Side-chain changes in a minibinder modeled against a Chloroflexota ester cyclase

The surface this binder covered on its target, an ester cyclase from Chloroflexota, was built from helices, strands and loops. It mixed leucines, aromatic rings and a methionine with charged side chains and backbone groups available for hydrogen bonding. All structures and binding outcomes here were computed rather than measured.

Target sequence: MSTANNKALIHRWFGTMVNGQTDLAVLLVALDETFAPDFVDHDGPDPRNGREALRRALPLLLQALPDAHLTIEHLIAEGEMIAVRLRGQATHTGTVLNIAPTGRQIIWTENEIFRVVDERIVESWGEGGLGDALAGIGLAFK

Starting binder sequence: KKGFLGTAIFYWQEQEALDFIVKKVLGIDPDEEITDEDYEKLKEKYTDEEIEELVEKARDELFA

Backbone model:
């Protein structure tokens, strides 16, 4: 396995979100091709069931933010490990949590670390600003 | 805080918990779809703050 192949996998995953034209069916196929069945999302609320949790969550995300777009700013690979810095942008144009579209734009950043084995993401560690950005446009109960 | 993936999953859990509360309060079969009218009926019964508390408890019950 090469770091070039691992970088290509990361580029393909985030490239699926290009220019706010993300097709849900394409994204869900990419989920199955990119993430291991036993993928662990260490920063998520359901870490040990990460791929299935994403399968359930991504339709809602794209319903609320159909133009969501994540741009890779930096990508560093060593061995099985990938570190990526991302800039995100989206517009709130769909209903979520019974909250009508605000039409507001959000911009945020992400830092993600992935471990890649056999051309699949097996675990991730992420910290980023999407939650704060969504709260800032009224998409939070608290 | 949570990265992109974890945030997406959190919001999905929030949506599921809200829908669970709507169905429970209004007596809607778990397999039936919720309408915009159903959400409005919930808001007629409870304040936003009360709904937030109900959703938090439901999320813990459903996903803890």
């Amino acid at each position: 396995m090469s770091t070039a192949n691992n970088k290509a996998l990361i580029h393909r995953w985030f490239g699926t979100m290009v220019n706010g034209q993300t097709d849900l069916a394409v994204l869900l196929v990419a989920l199955d091709e990119t993430f291991a069945p036993d993928f662990v999302d260490h920063d998520g609320p359901d870490p040990r069931n990460g791929r299935e949790a994403l399968r359930r969550a991504l339709p809602l995300l794209l319903q609320a933010l159909p133009d969501a777009h994540l741009t890779i700013e930096h990508l560093i690979a060593e061995g099985e490990m990938i570190a990526v810095r991302l800039r995100g942008q989206a517009t709130h144009t769909g209903t979520v949590l019974n909250i009508a579209p605000t039409g507001r734009q959000i911009i945020w950043t992400e830092n993600e670390i992935f471990r890649v084995v056999d051309e699949r993401i097996v675990e991730s560690w992420g910290e980023g600003g999407l939650g704060d950005a969504l709260a800032g446009i009224g998409l939070a109960f608290k | 805080k949570k990265g992109f993936l974890g945030t997406a999953i959190f919001y999905w859990q929030e949506q599921e918990a809200l829908d669970f509360i709507v169905k429970k309060v209004l007596g809607i079969d778990p397999d039936e779809e919720i309408t915009d009218e159903d959400y409005e009926k919930l808001k007629e019964k409870y304040t936003d703050e009360e709904i937030e508390e109900l959703v938090e408890k439901a999320r813990d019950e459903l996903f803890a």

The 64-residue binder met the target mainly through its N-terminal loop and first helix. A script chose the changes, and each variant was made from the running best and compared with it.

The first variant was L5Y, in the first helix, where the binder's leucine lay against target F35 and L54. With this change, the binder was predicted to grip the target far worse. The tyrosine hydrogen-bonded to target W13 and touched M17, L54 and F114, but left F35. The new bond probably could not pay for fitting a larger, more polar group into a hydrophobic site.

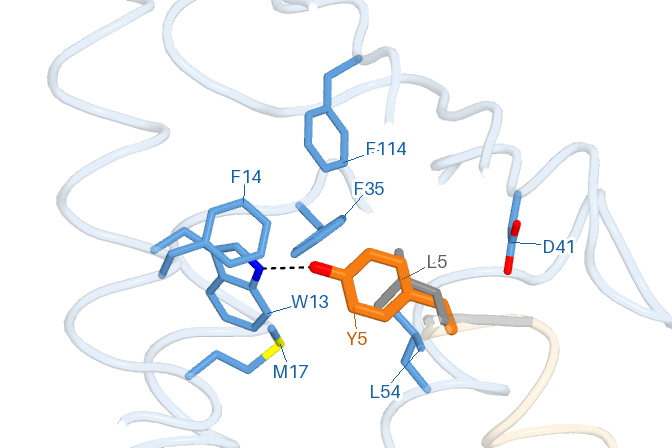
L5Y near target W13, M17, F35, L54 and F114, with the old side chain in gray, the new one in orange and target residues in blue. In every panel, a dashed line is a polar contact in that particular model; the text follows the consensus of the predictions, so the two can differ.

I9A changed a first-helix isoleucine that touched target P45, A53, L54 and A57. The prediction left binding about the same, and the change was not kept. Alanine reached only P45, but binder F10 now met target G44 and P45, and the backbone of binder G6 bonded to target D41. These gains may have offset the lost packing.

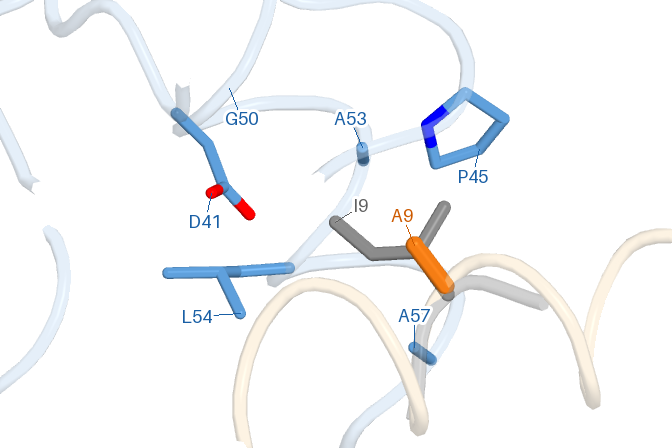
I9A beside target P45, A53, L54 and A57.

W12F/Q15Y came farther along that helix. Binder W12 rested on target R56 and A57, and binder Q15 on target L60 and L97, with hydrogen bonds to the backbones of R56 and L97 respectively. Given this pair, the binder was expected to bind far worse. No reliable placement emerged. Phenylalanine lacks tryptophan's ring NH and tyrosine cannot reproduce glutamine's amide, so either change could have been responsible.

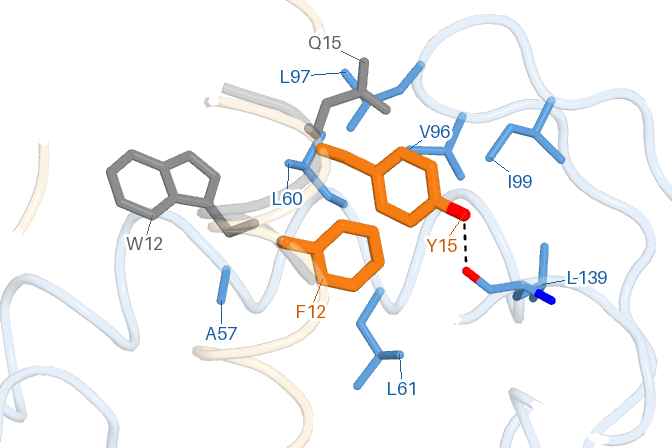
W12F/Q15Y with target A57, L60, L61 and L97.

A8D/Y39Q altered a first-helix alanine that grazed target A57 and L61, and a second-helix tyrosine that leaned on target N98. The computed call was greatly weakened binding relative to the running best. The binder's position was uncertain. Burying a charge among nonpolar side chains was a plausible cost, although its effect could not be separated from losing the tyrosine.

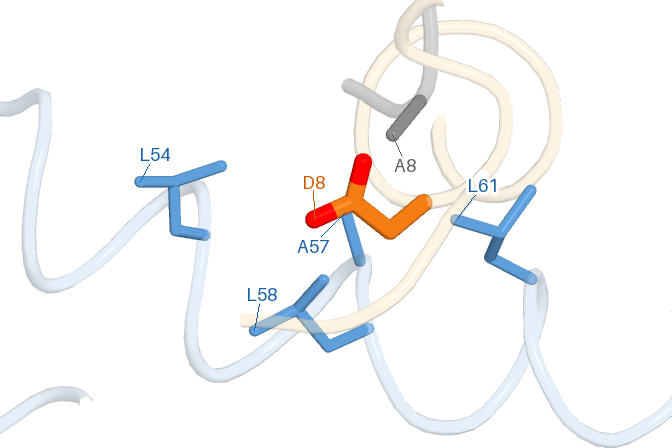
A8D, overlaid on the earlier design's pose, near target L54, A57, L58 and L61.

E56M replaced a third-helix glutamate that had no consistent contact with the target. With methionine there, the modeled grip was about the same. The new side chain found no lasting partner either, which probably explained the indifference. The starting design remained the running best.

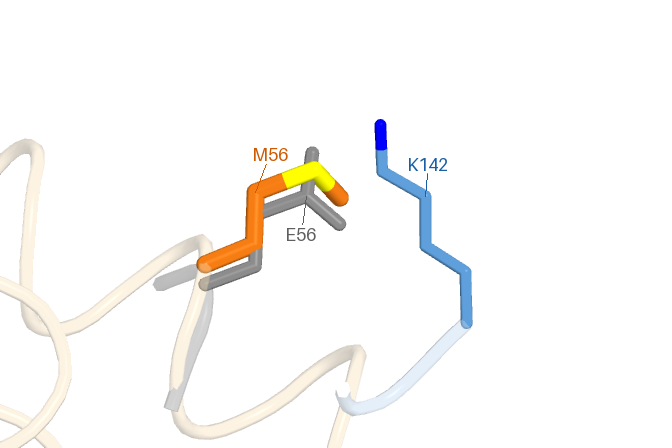
E56M and target K142.

E52A, also in the third helix, replaced a glutamate lying against target F141. On this prediction, binding became stronger, and the variant became the running best. Alanine touched both target F141 and K142, while binder E14 and I51 also came against F141. Trimming a charged side chain may have let that aromatic ring settle more closely onto the binder.

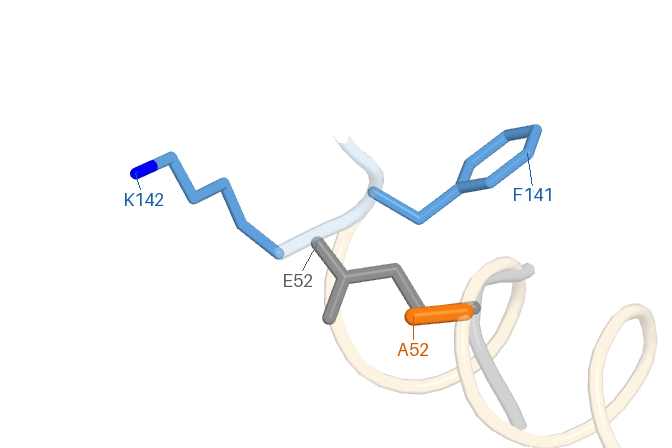
E52A next to target F141 and K142.

L5Y was then tried with E52A in place, the leucine still touching target F35 and L54. This binder was judged likely to bind far worse. This time no dependable arrangement was found. The matching outcome on both backgrounds suggested a local problem with fitting tyrosine.

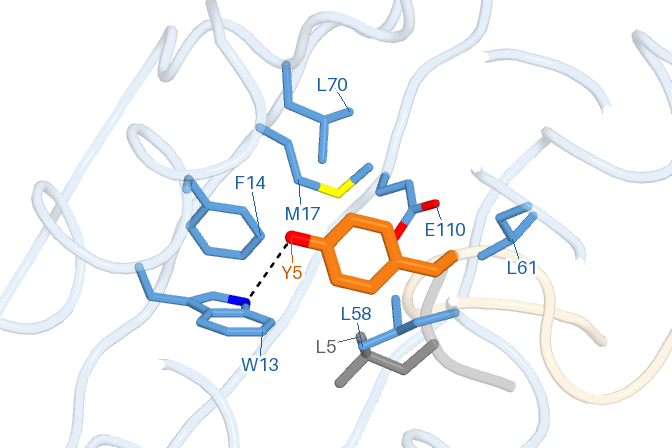
L5Y among target W13, F14, M17, L58 and L61.

D48P changed a third-helix aspartate that only brushed target K142. Predicted binding was essentially unchanged from the running best, which stayed in place. Proline made no persistent target contact. It often disrupts helices, but this peripheral position apparently accommodated it.

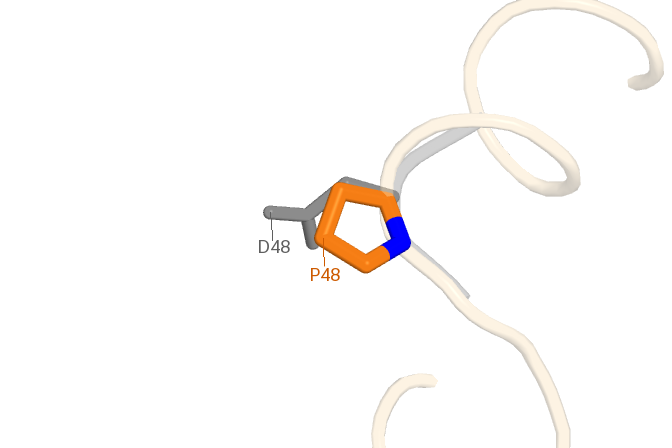
D48P, with no target residue near enough to be shown.

L5Q/W12R replaced the binder leucine on target F35 and L54 and the tryptophan on target R56 and A57. With both changes, the computed grip was far worse. The complex had no trustworthy geometry. Glutamine would bring a polar amide into a greasy site, and arginine a positive charge near target R56, so both were reasonable suspects.

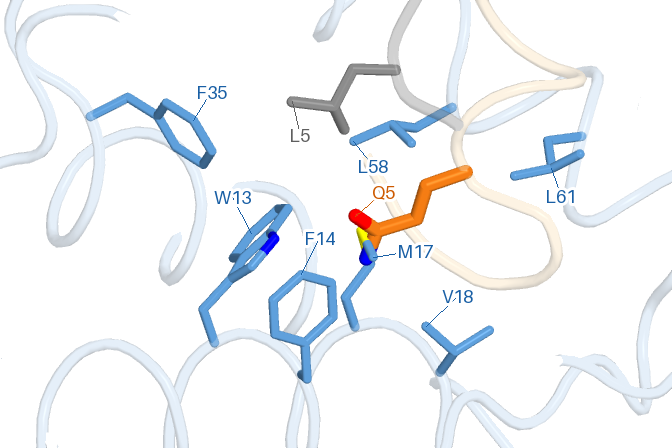
L5Q, superimposed on the earlier design's pose, near target W13, M17, F35 and L58.

E49F changed a third-helix glutamate in glancing contact with target K142. The prediction showed no real difference in binding, and the change was dropped. Phenylalanine formed no stable contact, suggesting that extra hydrophobic area offered little without a surface to receive it.

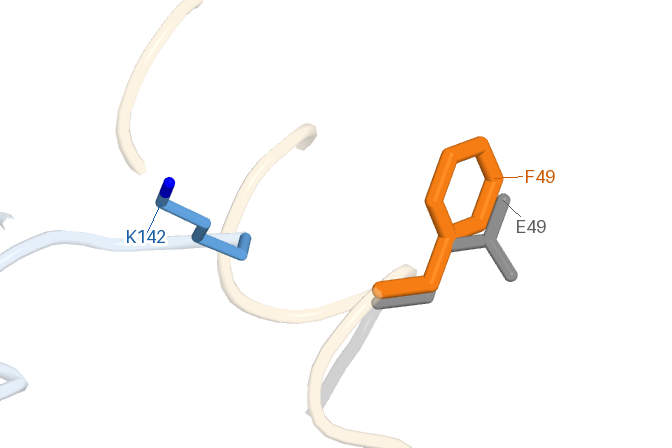
E49F and target K142.

L5V/D48Y combined changes at the leucine touching target F35 and L54 and the aspartate skimming target K142. Given these, the binder was expected to bind worse. Valine touched target D41 and L54 but no longer F35. Tyrosine bonded to the backbone of target A140 and lay on F141, which binder E14 ceased to touch. The shorter valine may have underfilled its site, though neither change was tested alone.

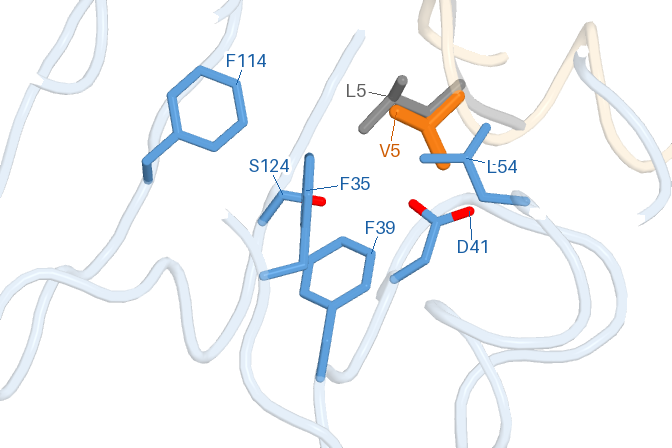
L5V with target F35, F39, D41, L54 and F114.

F4Y/I9L involved the binder phenylalanine surrounded by target M17, L61, L70, E110 and L130, its backbone bonded to target E110 and E112. The isoleucine touched target P45, A53 and L54. The computed result was a large weakening relative to the running best. The new contacts could not be assigned with confidence. A buried hydroxyl at position 4 or altered branching at position 9 could have spoiled the fit.

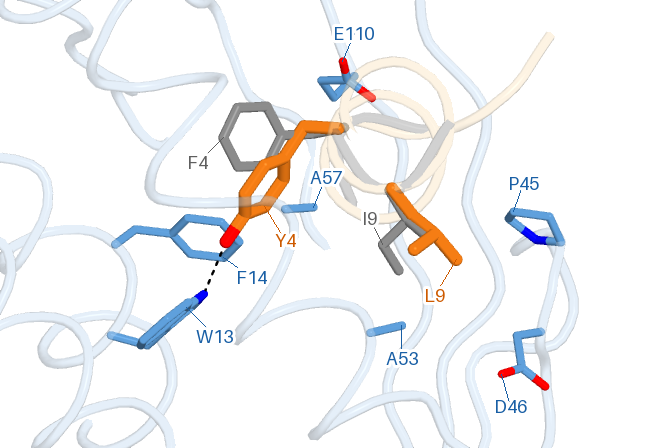
F4Y/I9L near target W13, F14, P45, A53, A57 and E110.

F4T/I51A changed that same enclosed phenylalanine and a third-helix isoleucine resting on target F141. With this pair, the binder was predicted to hold the target far more weakly. No convincing binding mode remained. Both changes removed hydrophobic bulk, so lost packing was a likely cause, with each one's share unknown.

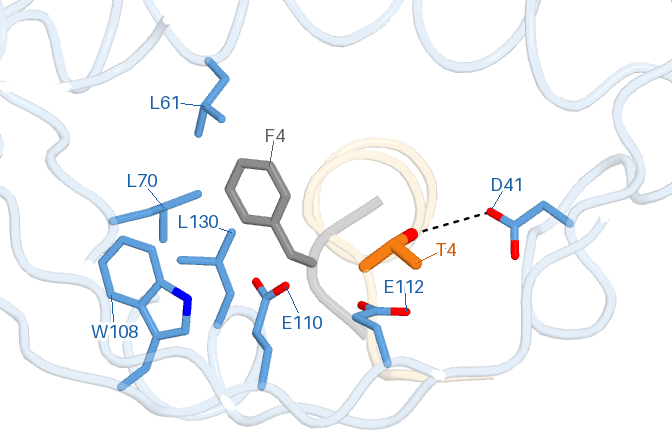
F4T among target L61, L70, W108, E110 and L130.

Q13I replaced a first-helix glutamine lying against target P45. On this prediction, binding became much weaker. Isoleucine still touched P45, but binder G3 lost its backbone bond to target D43, and binder I51 left target F141. The branched side chain may have shifted the binder, but the contacts did not clearly explain so large a drop.

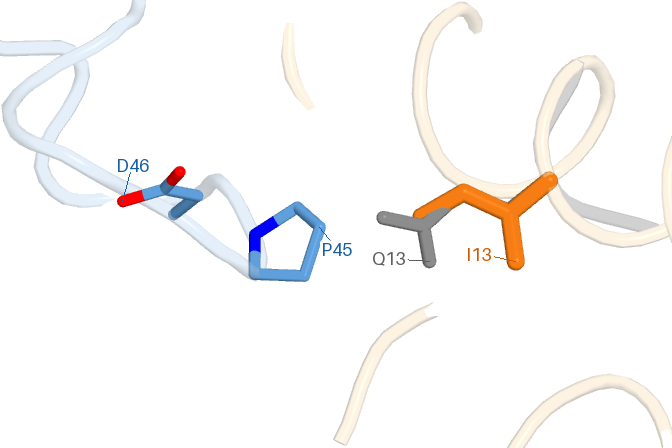
Q13I beside target P45 and D46.

K2L/Y11L changed a loop lysine that touched target P45 and shared a backbone hydrogen bond with target G128. The first-helix tyrosine lay against target L97, L134 and L139 and bonded to the L139 backbone. Given both changes, the binder was expected to bind better, and it became the running best, with E52A retained. Binder L2 kept the backbone bond, L11 settled on target V96 and L97, and binder E56 formed a salt bridge with target K142. Binder G3 and E14 lost their contacts with target D43 and F141 respectively. Leucine at position 11 may have suited the aliphatic target loop, but the credit belonged to the pair.

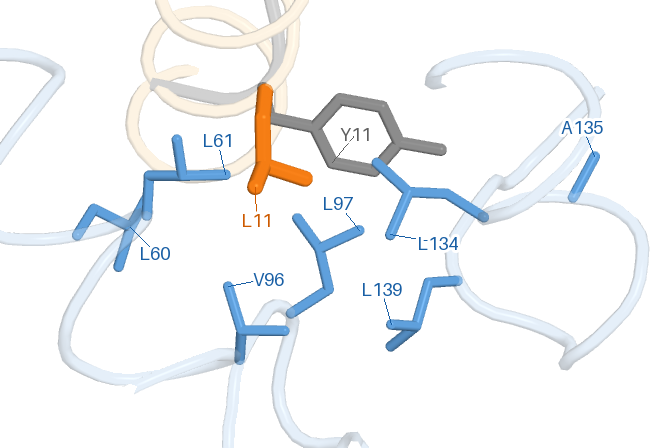
Y11L with target V96, L97, L134 and L139.

G6K changed a first-helix glycine in faint contact with target D41, G44 and P45. Modeled binding was greatly weakened relative to the running best. Lysine touched target D43 and bonded to its backbone, and some packing appeared elsewhere. However, binder K1 lost a salt bridge to target D132, and binder G3 and F4 lost backbone bonds to target G126 and E112 respectively. Making room for a long side chain probably displaced the binder's N-terminal segment.

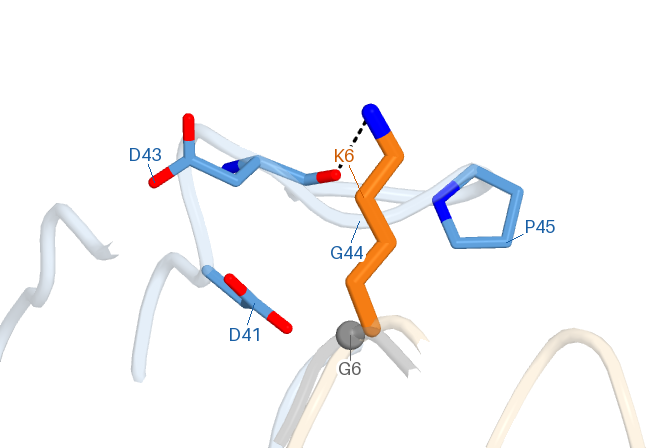
G6K near target D41, D43, G44 and P45.

L2G/L18F altered the loop leucine whose backbone bonded to target G128 and a first-helix leucine on target L97. With these changes, the predicted grip was worse. Glycine preserved the backbone bond, while phenylalanine lay on target N98 instead. Binder G3 and F10 gained contacts along target D43 to P45, but binder K1 lost its salt bridge. A floppier loop or the departure from L97 could have outweighed the gains.

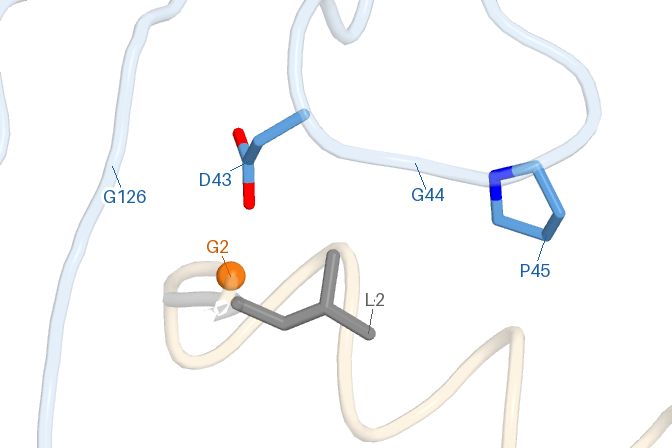
L2G with target D43, G44, P45 and G126.

K1Y/I9M replaced the lysine paired with target D132 and the isoleucine against target P45, A53, L54 and A57. The prediction made binding far weaker. The binder could not be placed reliably. Tyrosine could not supply the salt bridge and methionine may have been too long for its site, but the effects were not separated.

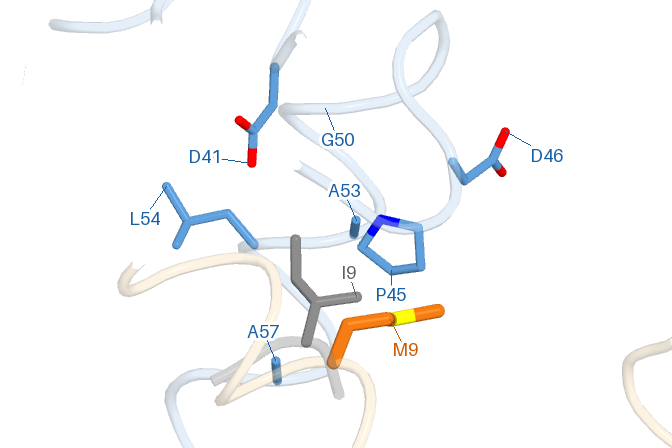
I9M beside target P45, A53, L54 and A57.

The best design overall carried K2L/Y11L/E52A. It was predicted to bind far better than the start, with a confidently modeled interface.

Final binder sequence: KLGFLGTAIFLWQEQEALDFIVKKVLGIDPDEEITDEDYEKLKEKYTDEEIAELVEKARDELFA

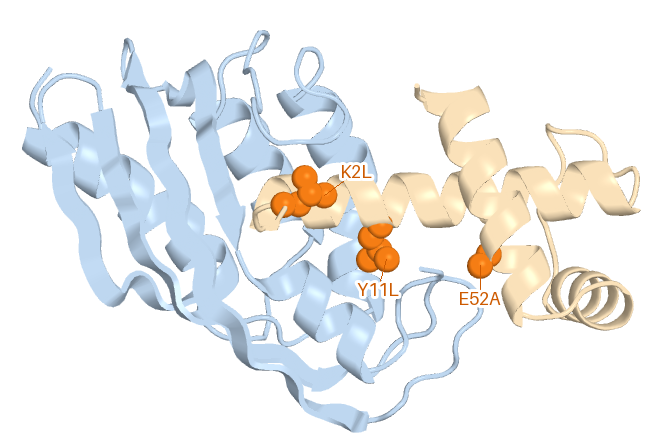
The whole final complex, with the target in pale blue, the binder in pale orange and the K2L/Y11L/E52A side chains as orange spheres.

For this target, the predictions favored a hydrogen-bonded N-terminal loop leading into a closely fitted, largely hydrophobic helix face. Binder positions 2 to 4 supplied backbone bonds to target G128, G126, E110 and E112, and binder K1 offered a positive charge to target D132. The hydrophobic center was binder F4, an aromatic ring among target M17, L61, L70, W108 and L130, together with binder L5, a medium-sized aliphatic side chain reaching target F35 and L54. The favored helix also kept glycine at 6 and glutamine at 13, while position 9 tolerated alanine. Binder A8, W12, Q15, L18 and Y39 extended the interface, although they, like K1 and F4, were only changed in pairs.

The predicted gains came from a small nonpolar residue at binder position 52, facing target F141, and from leucines introduced together at 2 and 11. Single changes at the peripheral positions 48, 49 and 56 made little difference. The clearest things to avoid were tyrosine at 5, lysine at 6 and isoleucine at 13. More tentatively, the predictions argued against shrinking the side chains at 4 and 5 or adding polar groups to the hydrophobic face.